# A nanobody against ribosomal protein bL21

The nanobody covers a surface made mostly of β-strands on large ribosomal subunit protein bL21 from unclassified Candidatus Omnitrophota. Hydrophobic side chains lie here among lysines and other polar groups. All structures and binding outcomes described here are computed, not measured.

Target sequence: MSTYAIAEIANLQYKLIKGQQIETQRVESKKDKTFKTDKVMMIKDGKNLLVGSPYIKGASVSCEVVRDFRGEKLISFKYKRRKKSRWKKGHRQEMSLLKVTEIKSE

Starting nanobody: EVQLVESGGGLVQPGGSLRLSCAASGYTISDYAMGWYRQAPGKGREFVAAIDDDGDASYADSVKGRFTISRDNSKNTVYLQMNSLRAEDTAVYYCAALNLSYLPKRYWGQGTQVTVSS

Modelled complex:
Amino acid sequence: MSTYAIAEIANLQYKLIKGQQIETQRVESKKDKTFKTDKVMMIKDGKNLLVGSPYIKGASVSCEVVRDFRGEKLISFKYKRRKKSRWKKGHRQEMSLLKVTEIKSE
Amino acid sequence: EVQLVESGGGLVQPGGSLRLSCAASGYTISDYAMGWYRQAPGKGREFVAAIDDDGDASYADSVKGRFTISRDNSKNTVYLQMNSLRAEDTAVYYCAALNLSYLPKRYWGQGTQVTVSS
């Protein structure tokens, strides 16, 4: 029997299972290095599937923010290659490594 | 590019039935949850039904016992069988992909109109 949730973190959907670590765009953690989202779109618990419209009221997913880091560089200005040499110094995505600690359906 | 195309809507009398189809392209639905939402004129989008990759389904209370969601992974298609239709089921019905790794702006298409009228 496994429980998972589909939840929105930083405007992206993630499939989340307790104990899983995931890399997301940087989140704002509380002082105790926790993060919680109430934007939970779906929870599967055994064969029971709960789906929100679009979010399940009262549901939440809690995470530990294991660390913040910077991801791979992104290139955002294609016209700059030809006319203005505005190839950016690498802009790297601000990221968080999250560990899912709790999925609450209510 | 991910596209979901809904079809099968139409005009039906109360008590009638319709079967909606959602053909997916740009990805293979077999590993994903899929769902149906609807929007009546002047109202917000409302959840109707969902089915996950294991085949377990969930329904809004207003449609339980009347609607059945199913999937055919070999055709990359999700269906909504709608029985015992009522006037309040009148809406545009949208198919949605529920567990992609992002919330795409276009995870449903233009929808298919269902009108229940005597």

Numbering is sequential along each chain, not an antibody scheme. Initially, the binder's CDR1 touches target M42, its acidic CDR2 faces K44 and K47, its CDR3 reaches I6 and Q13, and its framework covers V51 to S53. Each step makes substitutions in the incumbent, the best binder so far.

## Step 1: D54→E/D56→V/L103→G

Binder D54 forms a salt bridge with target K44, D56 pairs with K44 and K47, and L103 rests on target Q13. The variant ranks about level, so the starting design stays.

E54 keeps its bridge, V56 retains only packing against K44, and G103 grazes Q13. The charge at 56 seems dispensable in this combination.

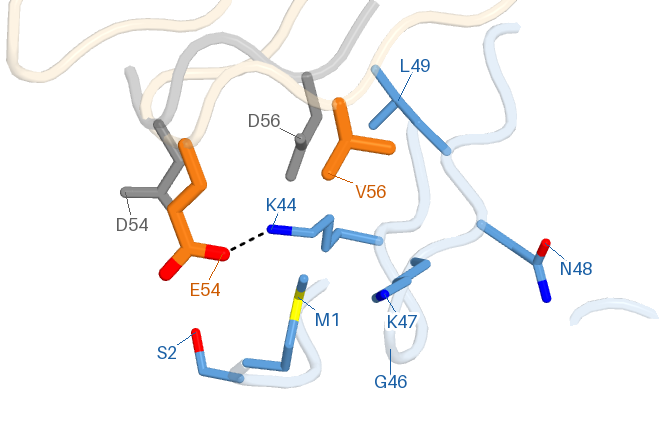
D56→V and D54→E near target K44 and K47, with old side chains gray, new ones orange and target residues blue. Here and below, any dashes link polar atoms that lie close in one sampled model; only those that persist from model to model count as bonds in the text.

## Step 2: A33→W/S58→K/L103→F

Binder A33 touches target M42, S58 hydrogen-bonds to the backbone of target L49, and L103 meets target Q13. This combination ranks far worse.

No reliable pose emerges. Every replacement is larger, so crowding is plausible.

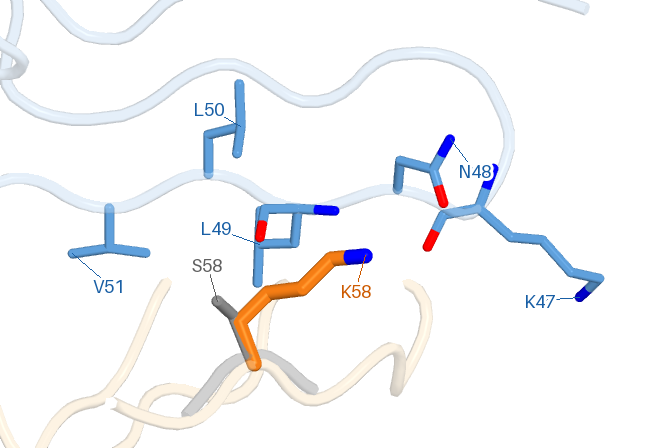
S58→K laid onto the incumbent's pose, beside target L49, L50 and V51.

## Step 3: A33→M/D54→E/N99→D

Binder A33, D54 and N99 contact target M42, K44 and I6, respectively. The result ranks better and becomes the incumbent.

M33 spans M42 and L49, E54 keeps the salt bridge, and D99 leaves I6. The pose shifts: binder L103 and P104 gain target Y14, P104 also gains I6, and D52 loses its hydrogen bond to target Y4. Flexible methionine may fill the hydrophobic patch better than alanine, though its contribution is not isolated.

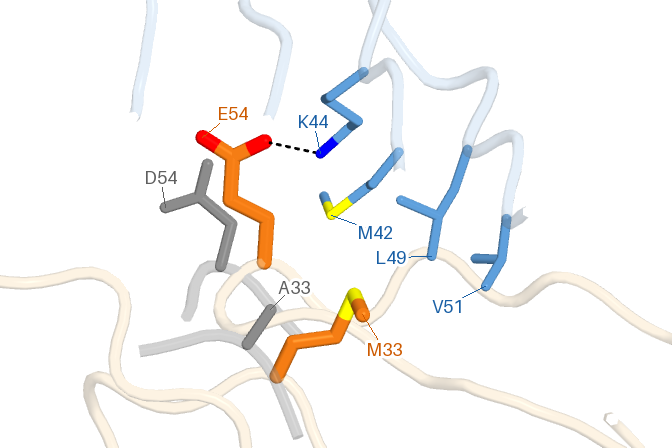
A33→M and D54→E with target M42, K44 and L49.

## Step 4: Y32→F/A57→T/L103→R

Binder Y32 has no stable contact, A57 grazes target L49, and L103 lies against target Y14. Ranking better, this variant takes over as incumbent.

These contacts persist, while binder M33 gains packing against target V51 and F47 against S53. Arginine can lie along an aromatic ring, but the benefit could equally reflect subtle reseating.

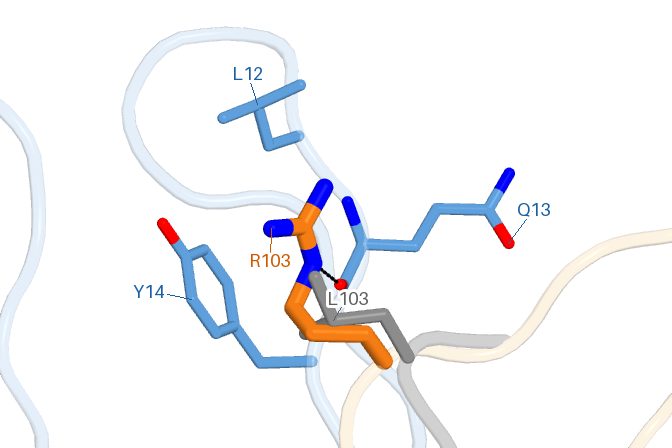
L103→R beside target Q13 and Y14.

## Step 5: D56→P/L98→P/Y102→H

Binder D56 pairs with target K44 and K47, L98 touches target I6, and Y102 shares a backbone hydrogen bond with target K15. The design ranks far worse.

Its placement is uncertain. Proline restricts the backbone and removes an amide hydrogen, which may distort both loops.

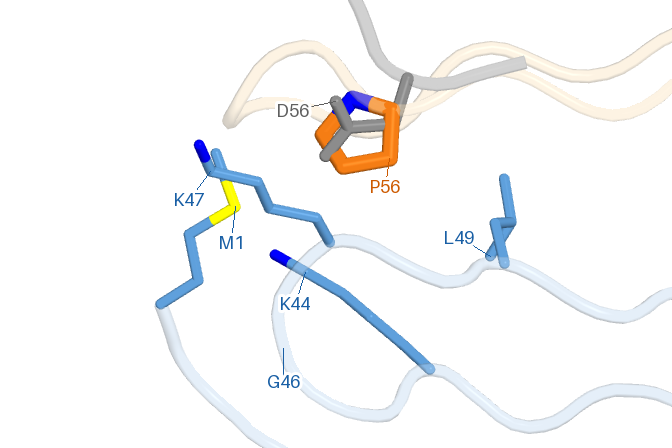
D56→P near target K44 and K47.

## Step 6: T28→S/Y102→S/R106→Q

Binder T28 and R106 lack stable contacts, while Y102 bonds to the backbone of target K15. These substitutions rank better and are carried forward.

S102 gives up that bond, S28 stays clear, and Q106 brushes target M41. The contacts do not explain the gain.

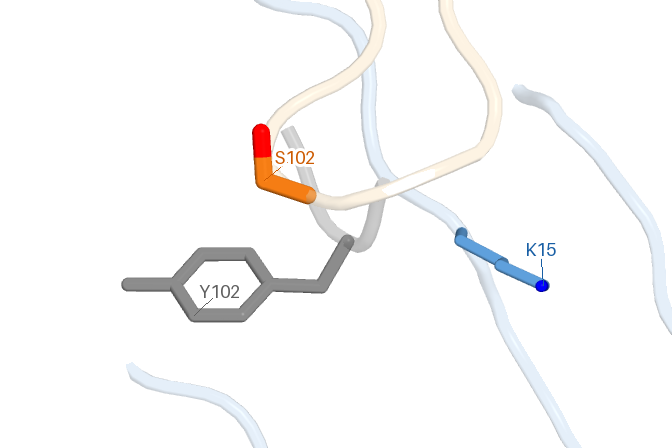
Y102→S beside target K15.

## Step 7: M33→L/D56→G/T57→L

Binder M33 covers target M42, L49 and V51, D56 bridges to target K44, and T57 grazes L49. The variant ranks far worse.

L33 misses V51, although binder A50 now reaches it. G56 loses the lysine contacts, and L57 stays peripheral. Shorter reach and a looser CDR2 may both contribute.

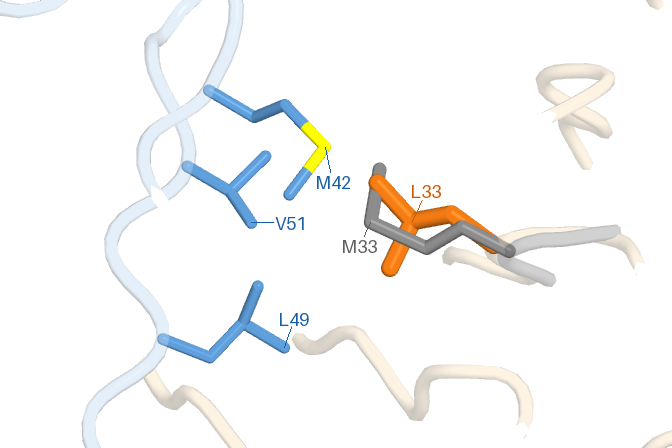
M33→L with target M42, L49 and V51.

## Step 8: T57→E/L98→I/L100→W

Binder T57 skims target L49, L98 sits against target I6 and M42, and L100 touches I6 while its backbone bonds to target K15. Together, the substitutions rank far worse.

E57 still skims L49. W100 contacts I6 and M42, but I98 disengages and binder P104 loses K15. Tryptophan may be taking space that leucine 98 filled better.

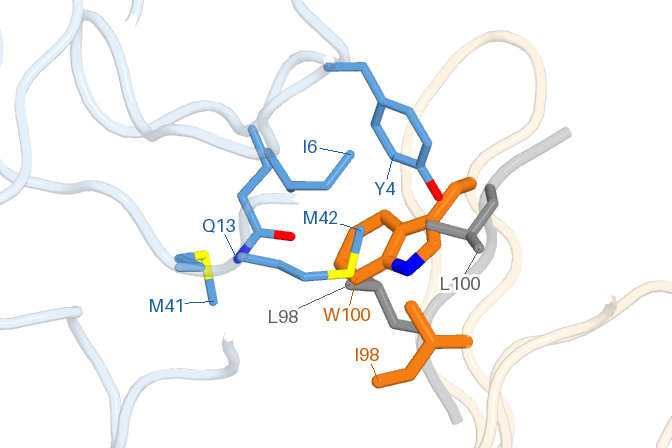
L100→W and L98→I near target I6 and M42.

## Step 9: A50→L/D53→W/L98→W

Binder A50 lightly touches target L49 and V51, D53 has no stable partner, and L98 covers target I6 and M42. This design ranks far worse.

L50 meets V51, W53 stays unengaged, and W98 adds target M41 and a hydrogen bond to Q13. Binder D56 gains a bridge to target K47, yet M33 loses V51, D52 loses L49, and L100 loses its K15 bond. Added bulk seems to pry neighboring contacts apart.

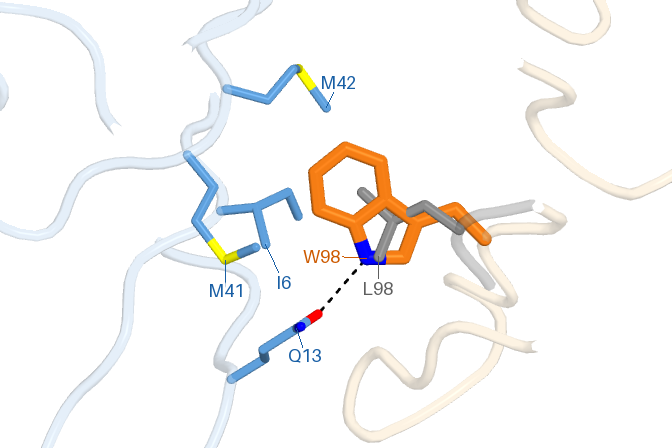
L98→W among target I6, Q13, M41 and M42.

## Step 10: T57→P/L98→I/P104→H

Binder T57 grazes target L49, L98 contacts target I6 and M42, and P104 nestles against target I6, Q13, Y14 and K15. The result ranks far worse than the incumbent.

P57 remains marginal, I98 again disengages, and H104 keeps only I6 and Q13. Isoleucine branches closer to the backbone than leucine, which may spoil its fit.

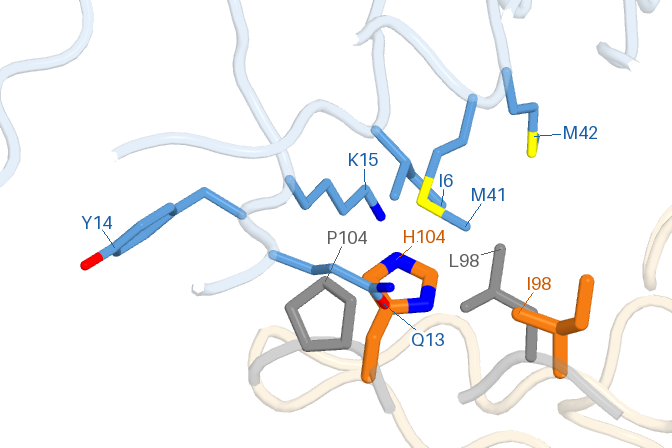
P104→H and L98→I with target I6, Q13, Y14 and M42.

## Step 11: D56→I/S58→W/R103→G

Binder D56 pairs with target K44, S58 bonds to target L49, and R103 leans on target Y14. The combination ranks far worse.

In a different pose, I56 meets target V51, G103 is free, and W58 bonds to the target M41 backbone amid M42, V51 and P54. Tryptophan probably cannot fit where serine approaches the strand.

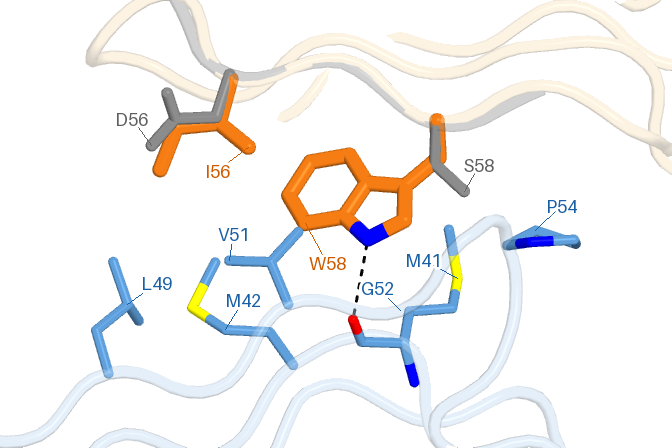
S58→W and D56→I near target M41, M42 and V51, with the old binder laid onto the new pose.

## Step 12: D52→S/L98→K/L100→Y

Binder D52 bridges to target K44 and touches L49, while L98 and L100 share target I6. This variant ranks far worse.

No dependable pose is found. Removing an acid beside lysine and putting charge on a hydrophobic patch are both plausible costs.

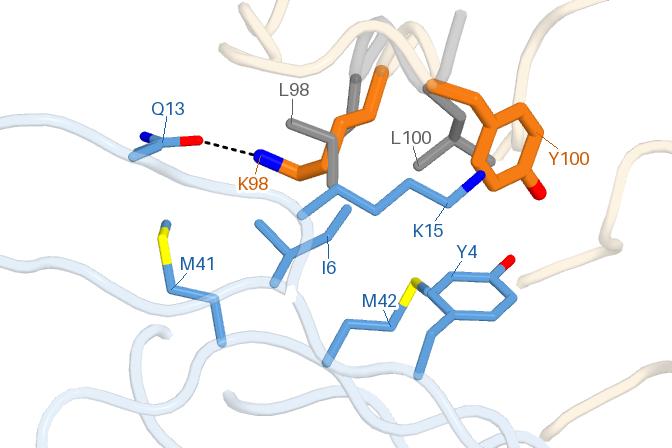
L100→Y and L98→K near target I6, K15 and M42.

## Step 13: D52→E/L98→N/Q106→Y

Binder D52 pairs with target K44, L98 covers target I6 and M42, and Q106 brushes target M41. The substitutions rank far worse.

The binder cannot be placed confidently. Polar asparagine may replace leucine poorly, and the longer acid may sit awkwardly.

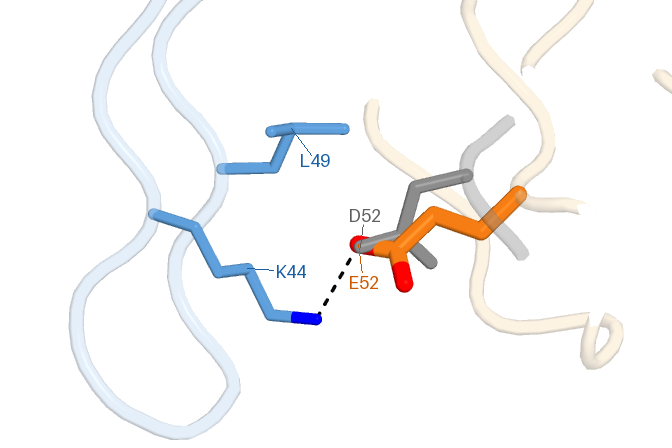
D52→E beside target K44 and L49.

## Step 14: E54→Y/R103→T/P104→T

Binder E54 bridges to target K44, R103 touches target Y14, and P104 spans target I6 and Q13 to K15. The design ranks worse.

Y54 trades the bridge for target M1, T103 detaches, and T104 touches I6 and hydrogen-bonds to Q13. These new contacts apparently cannot offset those lost with K44 and Y14.

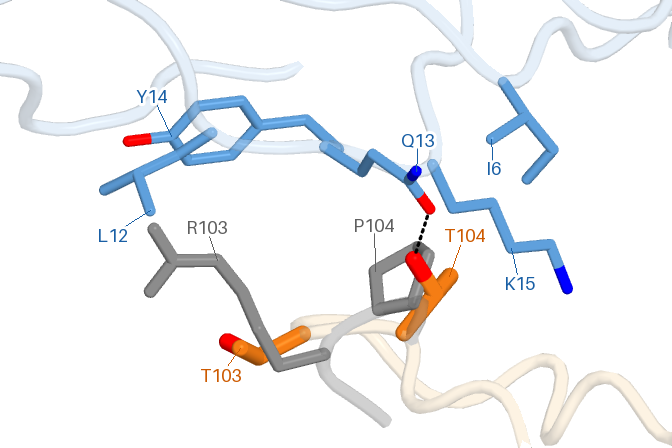
P104→T and R103→T with target I6, Q13 and Y14.

## Step 15: S58→M/L100→W/P104→I

Binder S58 hydrogen-bonds to target L49 and L100 to target K15, while P104 lies against target I6 and Q13 to K15. This set ranks far worse.

There is no trustworthy pose. Methionine lacks serine's hydroxyl, and the bulkier CDR3 residues may disturb that loop.

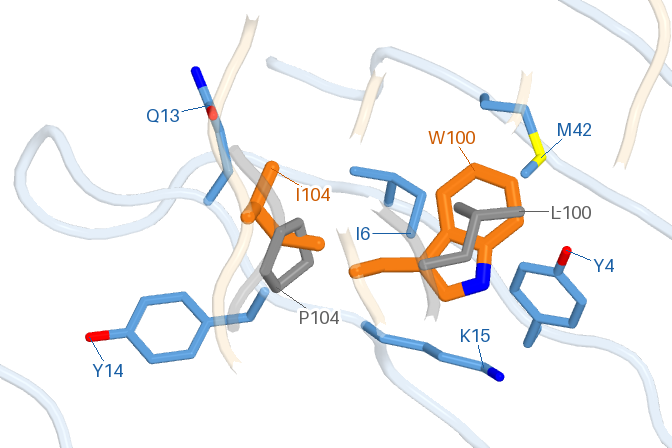
P104→I and L100→W near target I6, Y14 and K15.

## Step 16: M33→L/S58→E/L98→F

Binder M33 covers target M42, L49 and V51, S58 bonds to the L49 backbone, and L98 spans target I6 and M42. The variant ranks far worse.

L33 keeps only M42, F98 only I6, and E58 touches L49 without the hydrogen bond. Hydrophobicity alone seems insufficient at 33 and 98 without the matching shape.

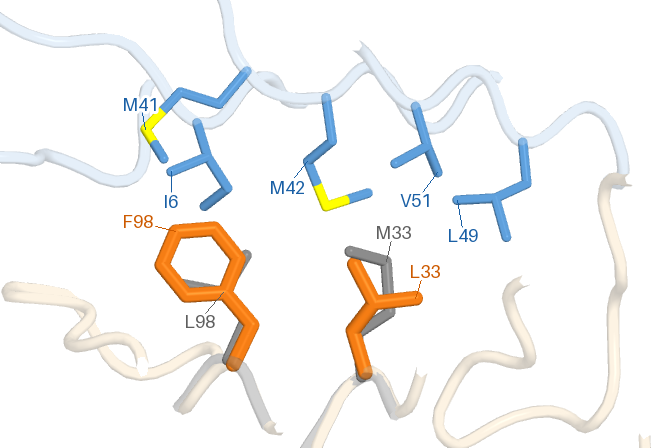
M33→L and L98→F with target I6, M42, L49 and V51.

## Step 17: M33→A/D56→V/R103→G

Binder M33 rests on target M42, L49 and V51, D56 on target K44 and K47, and R103 on target Y14. The result ranks worse.

A33 retains only M42, V56 loses the salt bridge, and G103 bonds to the target Q13 backbone. Binder D99 gains target Y4 and I6, while L98 and P104 lose I6 and L100 loses its K15 bond. Thinner packing and a rearranged CDR3 may share the blame.

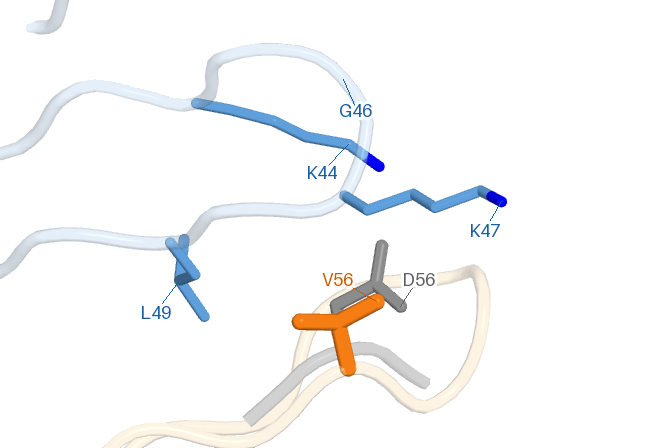
D56→V near target K44, K47 and L49.

## The final design

The incumbent from step 6, which also carries the substitutions of steps 3 and 4, is the best overall. It ranks far better than the start, with moderate confidence in its predicted interface.

Final sequence: EVQLVESGGGLVQPGGSLRLSCAASGYSISDFMMGWYRQAPGKGREFVAAIDDEGDTSYADSVKGRFTISRDNSKNTVYLQMNSLRAEDTAVYYCAALDLSSRPKQYWGQGTQVTVSS

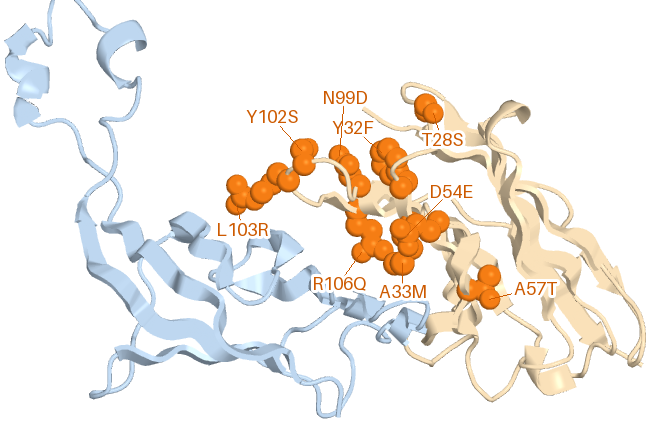
The final complex, with the target pale blue, the binder pale orange and side chains that differ from the start as orange spheres.

## What this target wants

Because substitutions always come in groups, preferences at single positions are inferences. The predictions favor a closely fitted hydrophobic center: binder M33 across target M42, L49 and V51, binder F47 on V51 and S53, and leucines 98 and 100 around target I6. Beside it, they favor P104 and R103 against target Y14.

In CDR2, they favor acids at 52, 54 and 56 facing target K44, although the charge at 56 appears negotiable in the starting design. Position 58 seems to need a small hydrogen-bonding side chain for the target L49 backbone.

The predictions argue against bulky aromatics in the center, new prolines in the contact loops and, above all, replacing S58 or L98: every variant that changes either ranks far worse.